Client: The target is a putative phage metallopeptidase domain-containing protein: MRVRSVAKRVKFEFESAEDVKERIHEIVNKLDLGHVDVINVYCVRSTGSGARAYARIWGLSKIFQFAAGFKPTYVIEVLSHYYDKLSEEEKIKVLIHELMHIPKTFSGALKPHSGKHHRINSREVNKLFQQYMEVDL

The starting nanobody is: EVQLVESGGGLVQPGRSLTLSCAASGFTSSGDIPGWYRQAPGKQRELVAAIFFFNANYADSVKGRFTISRDNAKNSIYLQMNSLRPEDTALYYCARIVEGEGGEFTIYWGQGTQVTVSS

Co-folded model of the target and the binder:
């Protein structure tokens, strides 16, 4: 598929999400995710997105980095309409889920939910959440 | 169908400014990489500026003189070109790089708008 069309008129807007950024820093620290370069993880809050999700993660693959001149970069987007209604616990689990898509190489690629040597599912997210809750900073 | 339409090109004197505009129709994307590229006669198409969410990148030759911006409500991007030089003469293309599910990508190109910097 060389052309993908989104045929709806949508006022998609986003802004920096400092609250999410602070939470990402905390999670990365508490879970000792040393491969996550938090300086190159941006957090945004969006409105008007067509997606039906609490959050999404965006990564720049190496071909995009070359074509558009960027370094390895990730963006964690929280979708305001859905995310802001979550409890604190649910928000943390959502963000852990998105961070699990970041490979140890921090290359700009995204790990799928299921692969040869990994899984991203509710069981794994809950395991990391328990670790997060056990660390007192 | 996705279409990108550039405007704002023209003939200008060195040291002057131009603003290029690019309006997209047929889609709205939250994770695309809008950008401006240019091609001078006999040369390869090169990146001028691109923007990923809030993070803009510029070619070294235009850094400090050109500014990319986006207006998601109008599904448009802009290139403010200040202190224009003869070497900026080129056909300027709007592009949007969109990554699909599964890691493939598509580049949508405009038709180009000519910028000529000459006394």
């Amino acid at each position: 598929m060389r052309v993908r069309s989104v045929a709806k008129r949508v006022k998609f807007e986003f802004e920096s999400a400092e609250d999410v950024k602070e939470r990402i820093h905390e999670i990365v620290n508490k879970l000792d995710l040393g491969h996550v370069d938090v300086i190159n993880v941006y957090c945004v809050r969006s409105t008007g997105s067509g997606a039906r999700a609490y959050a999404r993660i965006w990564g720049l693959s190496k071909i995009f980095q070359f074509a558009a001149g960027f370094k390895p970069t990730y963006v964690i987007e929280v979708l305001s309409h859905y995310y802001d209604k979550l409890s604190e616990e649910e928000k943390i689990k959502v963000l852990i889920h998105e961070l699990m898509h970041i490979p140890k190489t921090f290359s700009g690629a995204l790990k799928p939910h299921s692969g040869k040597h990994h899984r991203i599912n509710s069981r794994e997210v809950n395991k990391l959440f328990q670790q997060y809750m056990e660390v007192d900073l | 169908e996705v279409q990108l339409v550039e405007s704002g090109g023209g003939l200008v004197q060195p040291g002057r400014s131009l603003t290029l505009s690019c309006a997209a129709s047929g889609f709205t994307s939250s994770g695309d990489i809008p950008g401006w590229y240019r091609q001078a006669p006999g040369k390869q198409r090169e990146l001028v500026a691109a923007i990923f969410f809030f993070n803009a990148n510029y070619a070294d030759s235009v850094k400090g003189r050109f500014t990319i911006s986006r207006d998601n409500a109008k599904n448009s991007i802009y290139l403010q070109m200040n202190s224009l030089r003869p070497e900026d003469t080129a056909l300027y293309y709007c592009a949007r790089i969109v990554e699909g599910e599964g890691g493939e990508f598509t580049i949508y190109w405009g038709q180009g708008t000519q910028v000529t910097v000459s006394s």

Consultant: Every structure here is modelled, and each effect on binding comes from a calculation rather than an experiment.

Client: Numbering sequentially along each chain, what does leucine in place of the binder's Phe53, in CDR2, do?

Consultant: The starting design has no reliable placement on the target, so Phe53 has no assignable contacts. Predicted binding is reduced. The variant cannot be placed either, which leaves the loss unexplained. The starting design remains the parent.

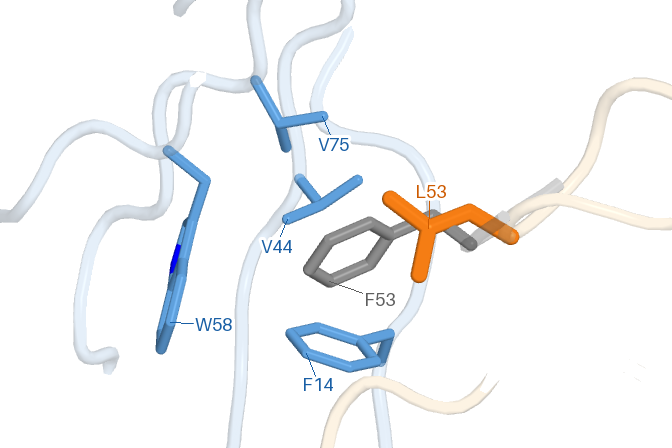
Leucine in place of Phe53, with the old side chain gray, the new one orange and target Phe14, Val44, Trp58 and Val75 blue. Throughout, dashed lines are the polar contacts of just the one model drawn; only those that persist from model to model count as bonds in the text.

Client: What about alanine in place of Asn55 in CDR2, with serine in place of Glu104 in CDR3?

Consultant: Neither old residue has dependable contacts. Computed binding goes up, and this variant becomes the parent. The binder now settles into position, with Ala55 against target Tyr42 and no consistent partner for Ser104. A methyl group may suit that aromatic surface, though either substitution could be responsible.

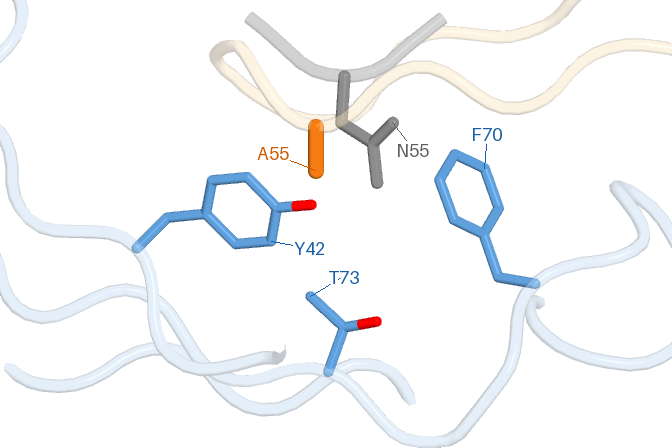
Alanine in place of Asn55, beside target Tyr42, Phe70 and Thr73.

Client: And methionine in place of Phe53, with leucine in place of Phe105 in CDR3?

Consultant: Phe53 rests against target Phe14, Trp58 and Val75, and Phe105 against the target's helical Ile63, Phe64 and Ala67. The predicted loss is large. No trustworthy binding arrangement remains. Both replacements are hydrophobic, so the broad face of one or both rings may be what is missing.

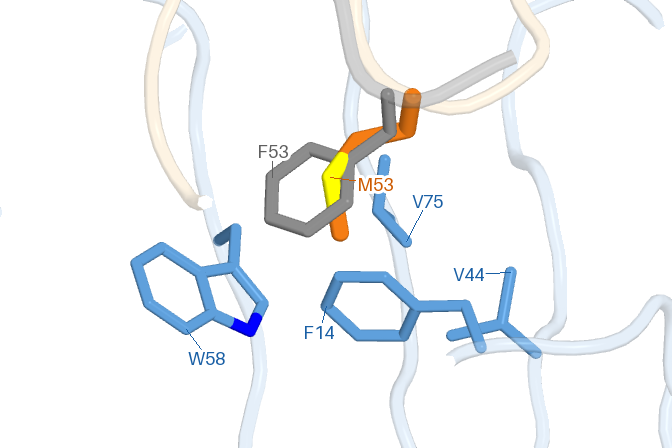
Methionine in place of Phe53, near target Phe14, Val44, Trp58 and Val75.

Client: How does isoleucine in place of Phe52 fare, with tyrosine in place of Ala55?

Consultant: In CDR2, Phe52 touches target Leu60, Phe70 and Val75, while Ala55 meets target Tyr42. Computed binding goes down sharply, and the binder's position becomes uncertain. Isoleucine may fill too little space, or tyrosine may need too much.

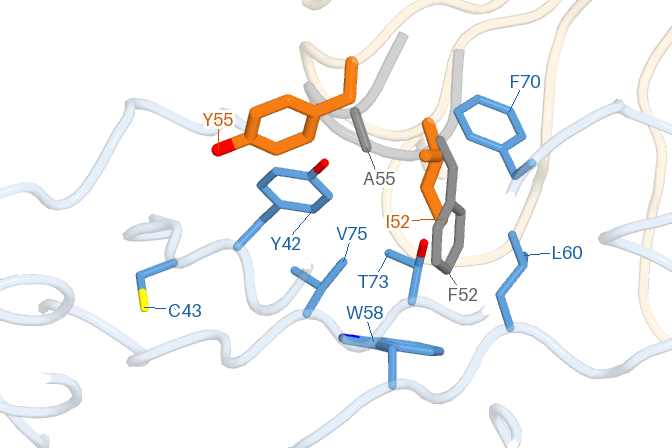
Isoleucine in place of Phe52 and tyrosine in place of Ala55, with target Tyr42, Leu60, Phe70 and Val75.

Client: What follows from asparagine in place of Gly31 in CDR1 and tryptophan in place of Phe54 in CDR2?

Consultant: Gly31 only grazes target Trp58, while Phe54 lies across target Phe14, Glu15, Ser16 and Val44. The predicted effect is strongly negative. The variant has no well-defined placement. Both residues grow, so crowding at either site is plausible.

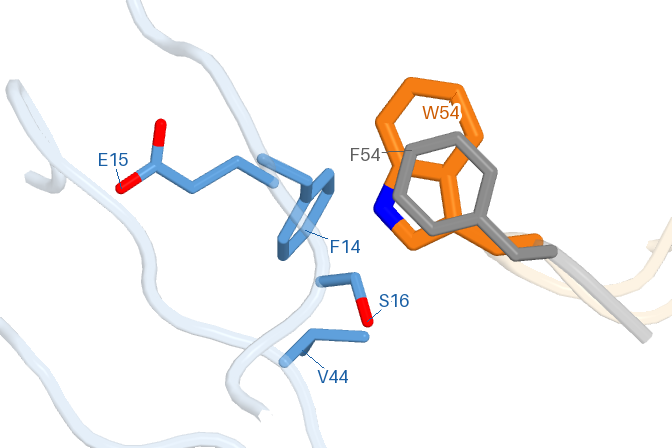
Tryptophan in place of Phe54, beside target Phe14, Glu15, Ser16 and Val44.

Client: What about tryptophan in place of Phe52, alone?

Consultant: The parent's Phe52 sits against target Leu60, Phe70 and Val75. Predicted binding is improved, and the substitution is carried forward. Trp52 keeps those partners and adds target Trp58, Gly59, Thr73 and Tyr74, although binder Ile33 loses target Leu60. The larger indole ring probably covers this largely hydrophobic patch more completely.

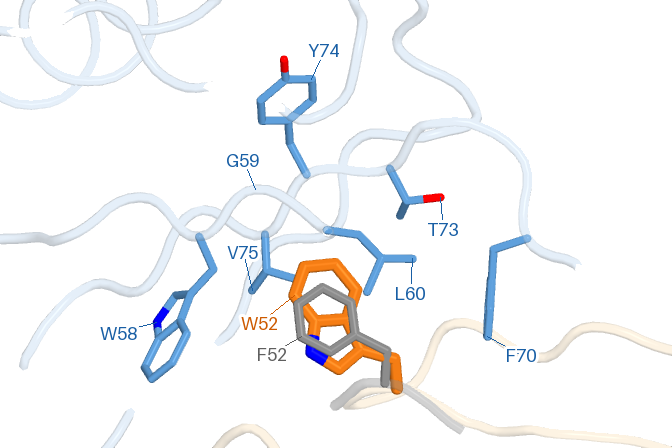
Tryptophan in place of Phe52, among target Trp58, Gly59, Leu60, Phe70, Thr73, Tyr74 and Val75.

Client: On this parent, what does leucine in place of Phe53 do?

Consultant: Here Phe53 reaches target Phe12, Phe14, Val44, Trp58 and Val75. Predicted binding is greatly reduced. Leu53 retains target Phe14, Trp58 and Val75 but misses the others, and binder Ser30 also loses target Phe12. Leucine seems to lack the reach and flat surface that this aromatic cluster favors.

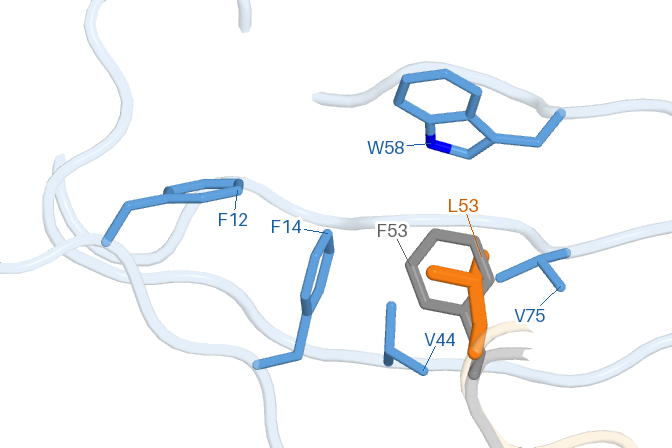
Leucine in place of Phe53, with target Phe12, Phe14, Val44, Trp58 and Val75.

Client: And threonine in place of Gly31, with glycine in place of Glu101 in CDR3?

Consultant: Gly31 just brushes target Trp58, and Glu101 has no lasting contact. There is a predicted gain, making this the parent. Thr31 leans on target Trp58, binder Ser30 picks up target Phe14, and Gly101 has no regular partner. The added packing may help, but so might removing the glutamate's charge.

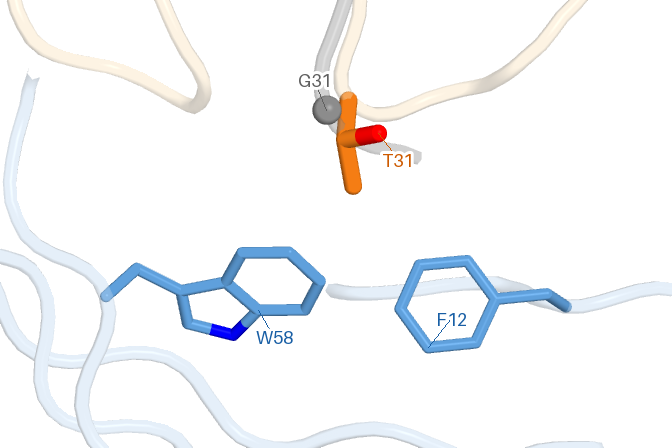
Threonine in place of Gly31, near target Phe12 and Trp58.

Client: What happens with valine in place of Ile33 in CDR1 and tyrosine in place of Asn57 in CDR2?

Consultant: Ile33 touches target Phe64. Asn57 hydrogen-bonds to the backbone of target Ala68 and Gly69 and lies against target Phe70. Computed binding goes down steeply. Val33 contacts target Phe64 and Phe70, while Tyr57 keeps target Phe70 but bonds to target Thr73 instead. Binder Tyr37 loses its hydrogen bond to the backbone of target Ala67, and binder Ile97 loses target Ala68. The new bond probably cannot make up for the lost backbone bonds, though valine may share the blame.

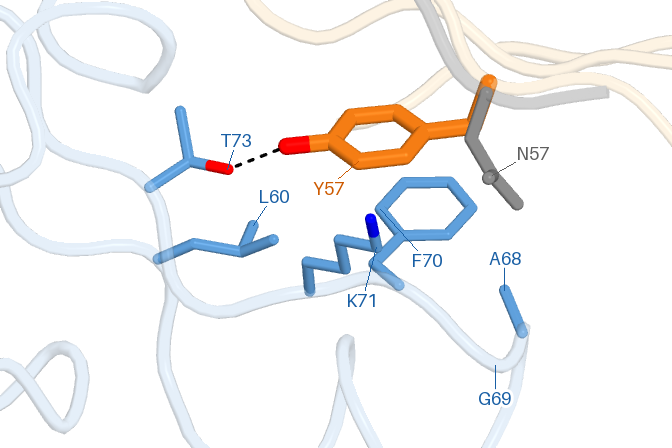
Tyrosine in place of Asn57, beside target Ala68, Gly69, Phe70 and Thr73.

Client: How about valine in place of Phe54, with tyrosine in place of Phe105?

Consultant: Phe54 covers target Phe14, Glu15, Ser16 and Val44, and Phe105 meets target Ile63 and Ala67. The predicted effect is positive, and both substitutions stay. Val54 nestles among target Phe14, Tyr42 and Val44, while Tyr105 keeps the same helix contacts. Binder Phe53 trades target Val44 for Phe12, and binder Ser30 loses target Phe14. Compact valine may fit the strands better, but its share cannot be separated from tyrosine's.

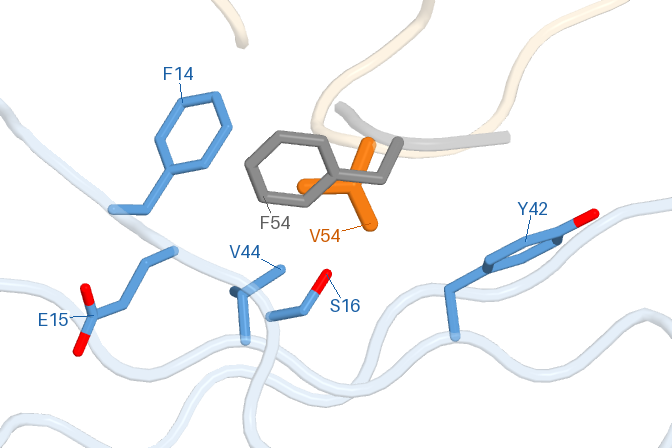
Valine in place of Phe54, with target Phe14, Glu15, Ser16, Tyr42 and Val44.

Client: What of methionine in place of Ile51 and isoleucine in place of Trp52, both in CDR2?

Consultant: Ile51 hardly reaches target Phe70, whereas Trp52 spans target Trp58, Gly59, Leu60, Thr73, Tyr74 and Val75. A large predicted loss follows. Met51 stays marginal, and Ile52 touches only target Leu60, Phe70 and Val75. Neighboring contacts shift too, with binder Val54 leaving target Tyr42. Losing the indole's coverage is the likeliest cause, though it is not isolated here.

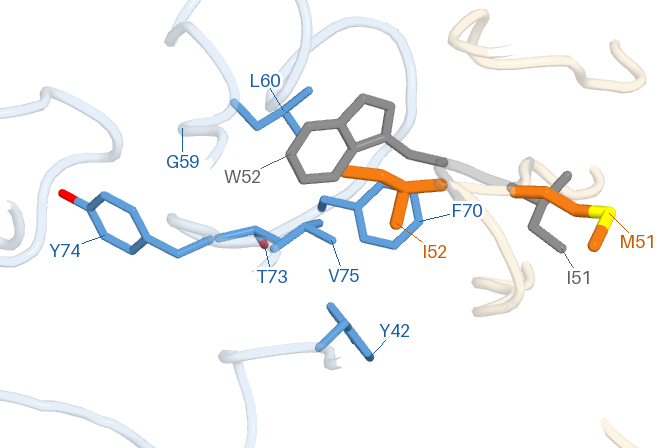
Isoleucine in place of Trp52 and methionine in place of Ile51, near target Leu60, Phe70, Thr73 and Val75.

Client: And glycine in place of Ser30 in CDR1, with aspartate in place of Glu99 in CDR3?

Consultant: Ser30 skims target Trp58, and Glu99 hydrogen-bonds to target Ser61 while touching target Phe64. Predicted binding is essentially unchanged, so the parent stays. Gly30 lightly brushes target Phe12 and Phe14, and binder Ala50 loses target Phe70. The shorter Asp99 keeps target Phe64 without the hydrogen bond, which may therefore matter little.

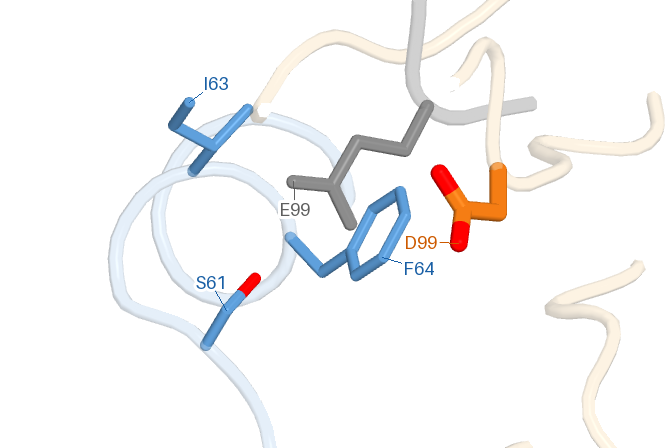
Aspartate in place of Glu99, beside target Ser61, Ile63 and Phe64.

Client: What about glycine in place of Ala55, with tryptophan in place of Ile97 in CDR3?

Consultant: Ala55 contacts target Tyr42, and Ile97 fits against the target helix at Phe64, Ala67 and Ala68. Computed binding goes far down, and no credible placement survives. Tryptophan may be too bulky for the helix face, while glycine removes a methyl group and may loosen CDR2.

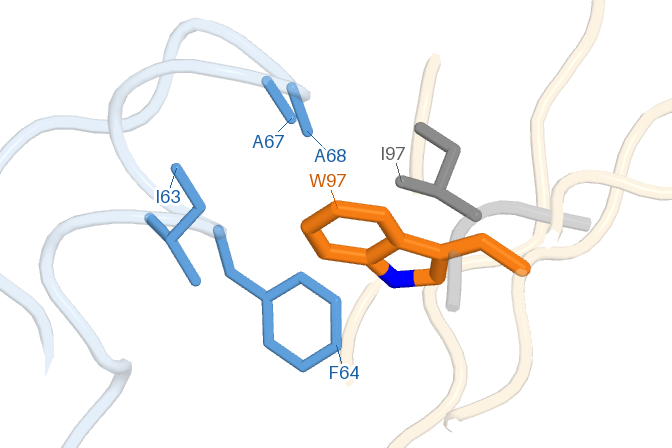
Tryptophan in place of Ile97, laid onto the parent's pose, with target Ile63, Phe64, Ala67 and Ala68.

Client: How does CDR1 take leucine in place of both Ile33 and Pro34?

Consultant: Ile33 touches target Phe64, Ala68 and Phe70, while Pro34 has no persistent partner. Computed binding stays about level, and the parent is retained. Leu33 keeps the same partners and Leu34 gains none, although binder Trp52, Phe53 and Ile97 lose target Tyr74, Phe12 and Ala68, respectively. Position 33 appears to accept a similar hydrophobic side chain.

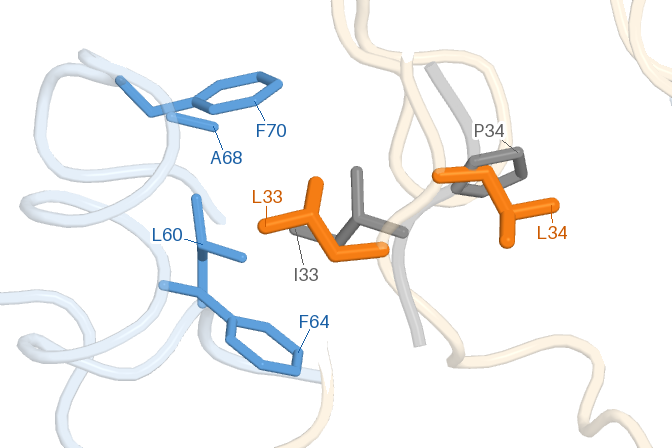
Leucine in place of Ile33 and Pro34, near target Leu60, Phe64, Ala68 and Phe70.

Client: And threonine in place of Phe53, with tyrosine in place of Asn57?

Consultant: Phe53 engages target Phe12, Phe14, Trp58 and Val75. Asn57 bonds to the backbone of target Ala68 and Gly69 and touches target Phe70. Predicted binding is heavily reduced, with no dependable arrangement to inspect. The variant removes both an aromatic ring and a backbone-binding amide, and either could account for the result.

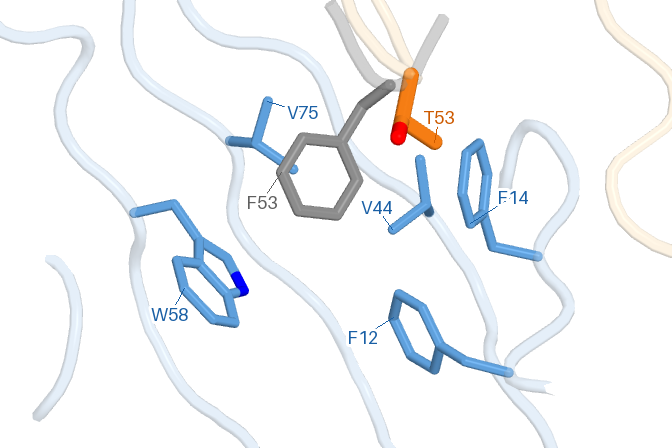
Threonine in place of Phe53, laid onto the parent's pose, with target Phe12, Phe14, Trp58 and Val75.

Client: What does aspartate in place of Glu99 do by itself?

Consultant: Glu99 bonds to target Ser61 and rests on target Phe64. The predicted effect is about neutral, so the parent stands. Asp99 keeps only target Phe64, and binder Phe53 loses target Phe12. This suggests that the hydrogen bond contributes little, perhaps because water can satisfy the same groups.

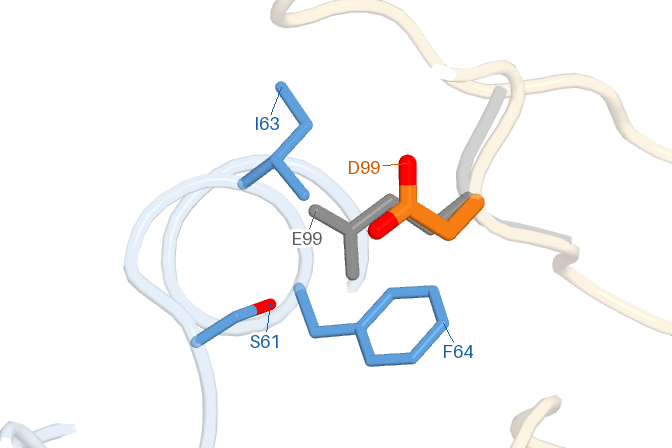
Aspartate in place of Glu99, with target Ser61, Ile63 and Phe64.

Client: Which design comes out best, and what does this target want?

Consultant: The best design, with predicted binding greatly improved over the start, is: EVQLVESGGGLVQPGRSLTLSCAASGFTSSTDIPGWYRQAPGKQRELVAAIWFVAANYADSVKGRFTISRDNAKNSIYLQMNSLRPEDTALYYCARIVEGGGGSYTIYWGQGTQVTVSS

It carries threonine in place of Gly31, tryptophan in place of Phe52, valine in place of Phe54, alanine in place of Asn55, glycine in place of Glu101, serine in place of Glu104 and tyrosine in place of Phe105.

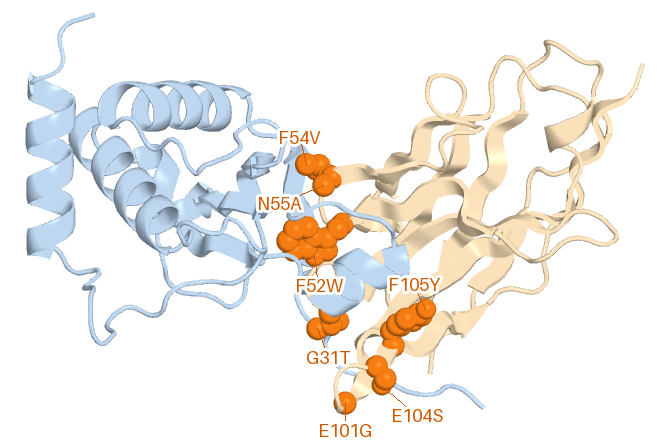
The final complex, with the target pale blue, the binder pale orange and side chains that differ from the start as orange spheres.

Consultant: The predictions favor a largely hydrophobic interface centered on CDR2. That means tryptophan at binder position 52 across the target strands around Trp58 and Val75, phenylalanine at 53 in the aromatic cluster around target Phe14, and asparagine at 57 to bond with the target backbone. Compact residues at 54 and 55 appear to suit target Tyr42.

Against the target helix, they favor medium aliphatic side chains at binder positions 33 and 97 and an aromatic ring at 105, while 99 accepts either acidic residue. They argue against non-aromatic residues at 52 or 53 and bulky rings at 55, 57 or 97, or tryptophan at 54. The evidence is firmest at 52, 53 and 99, since the other preferences rest on paired substitutions.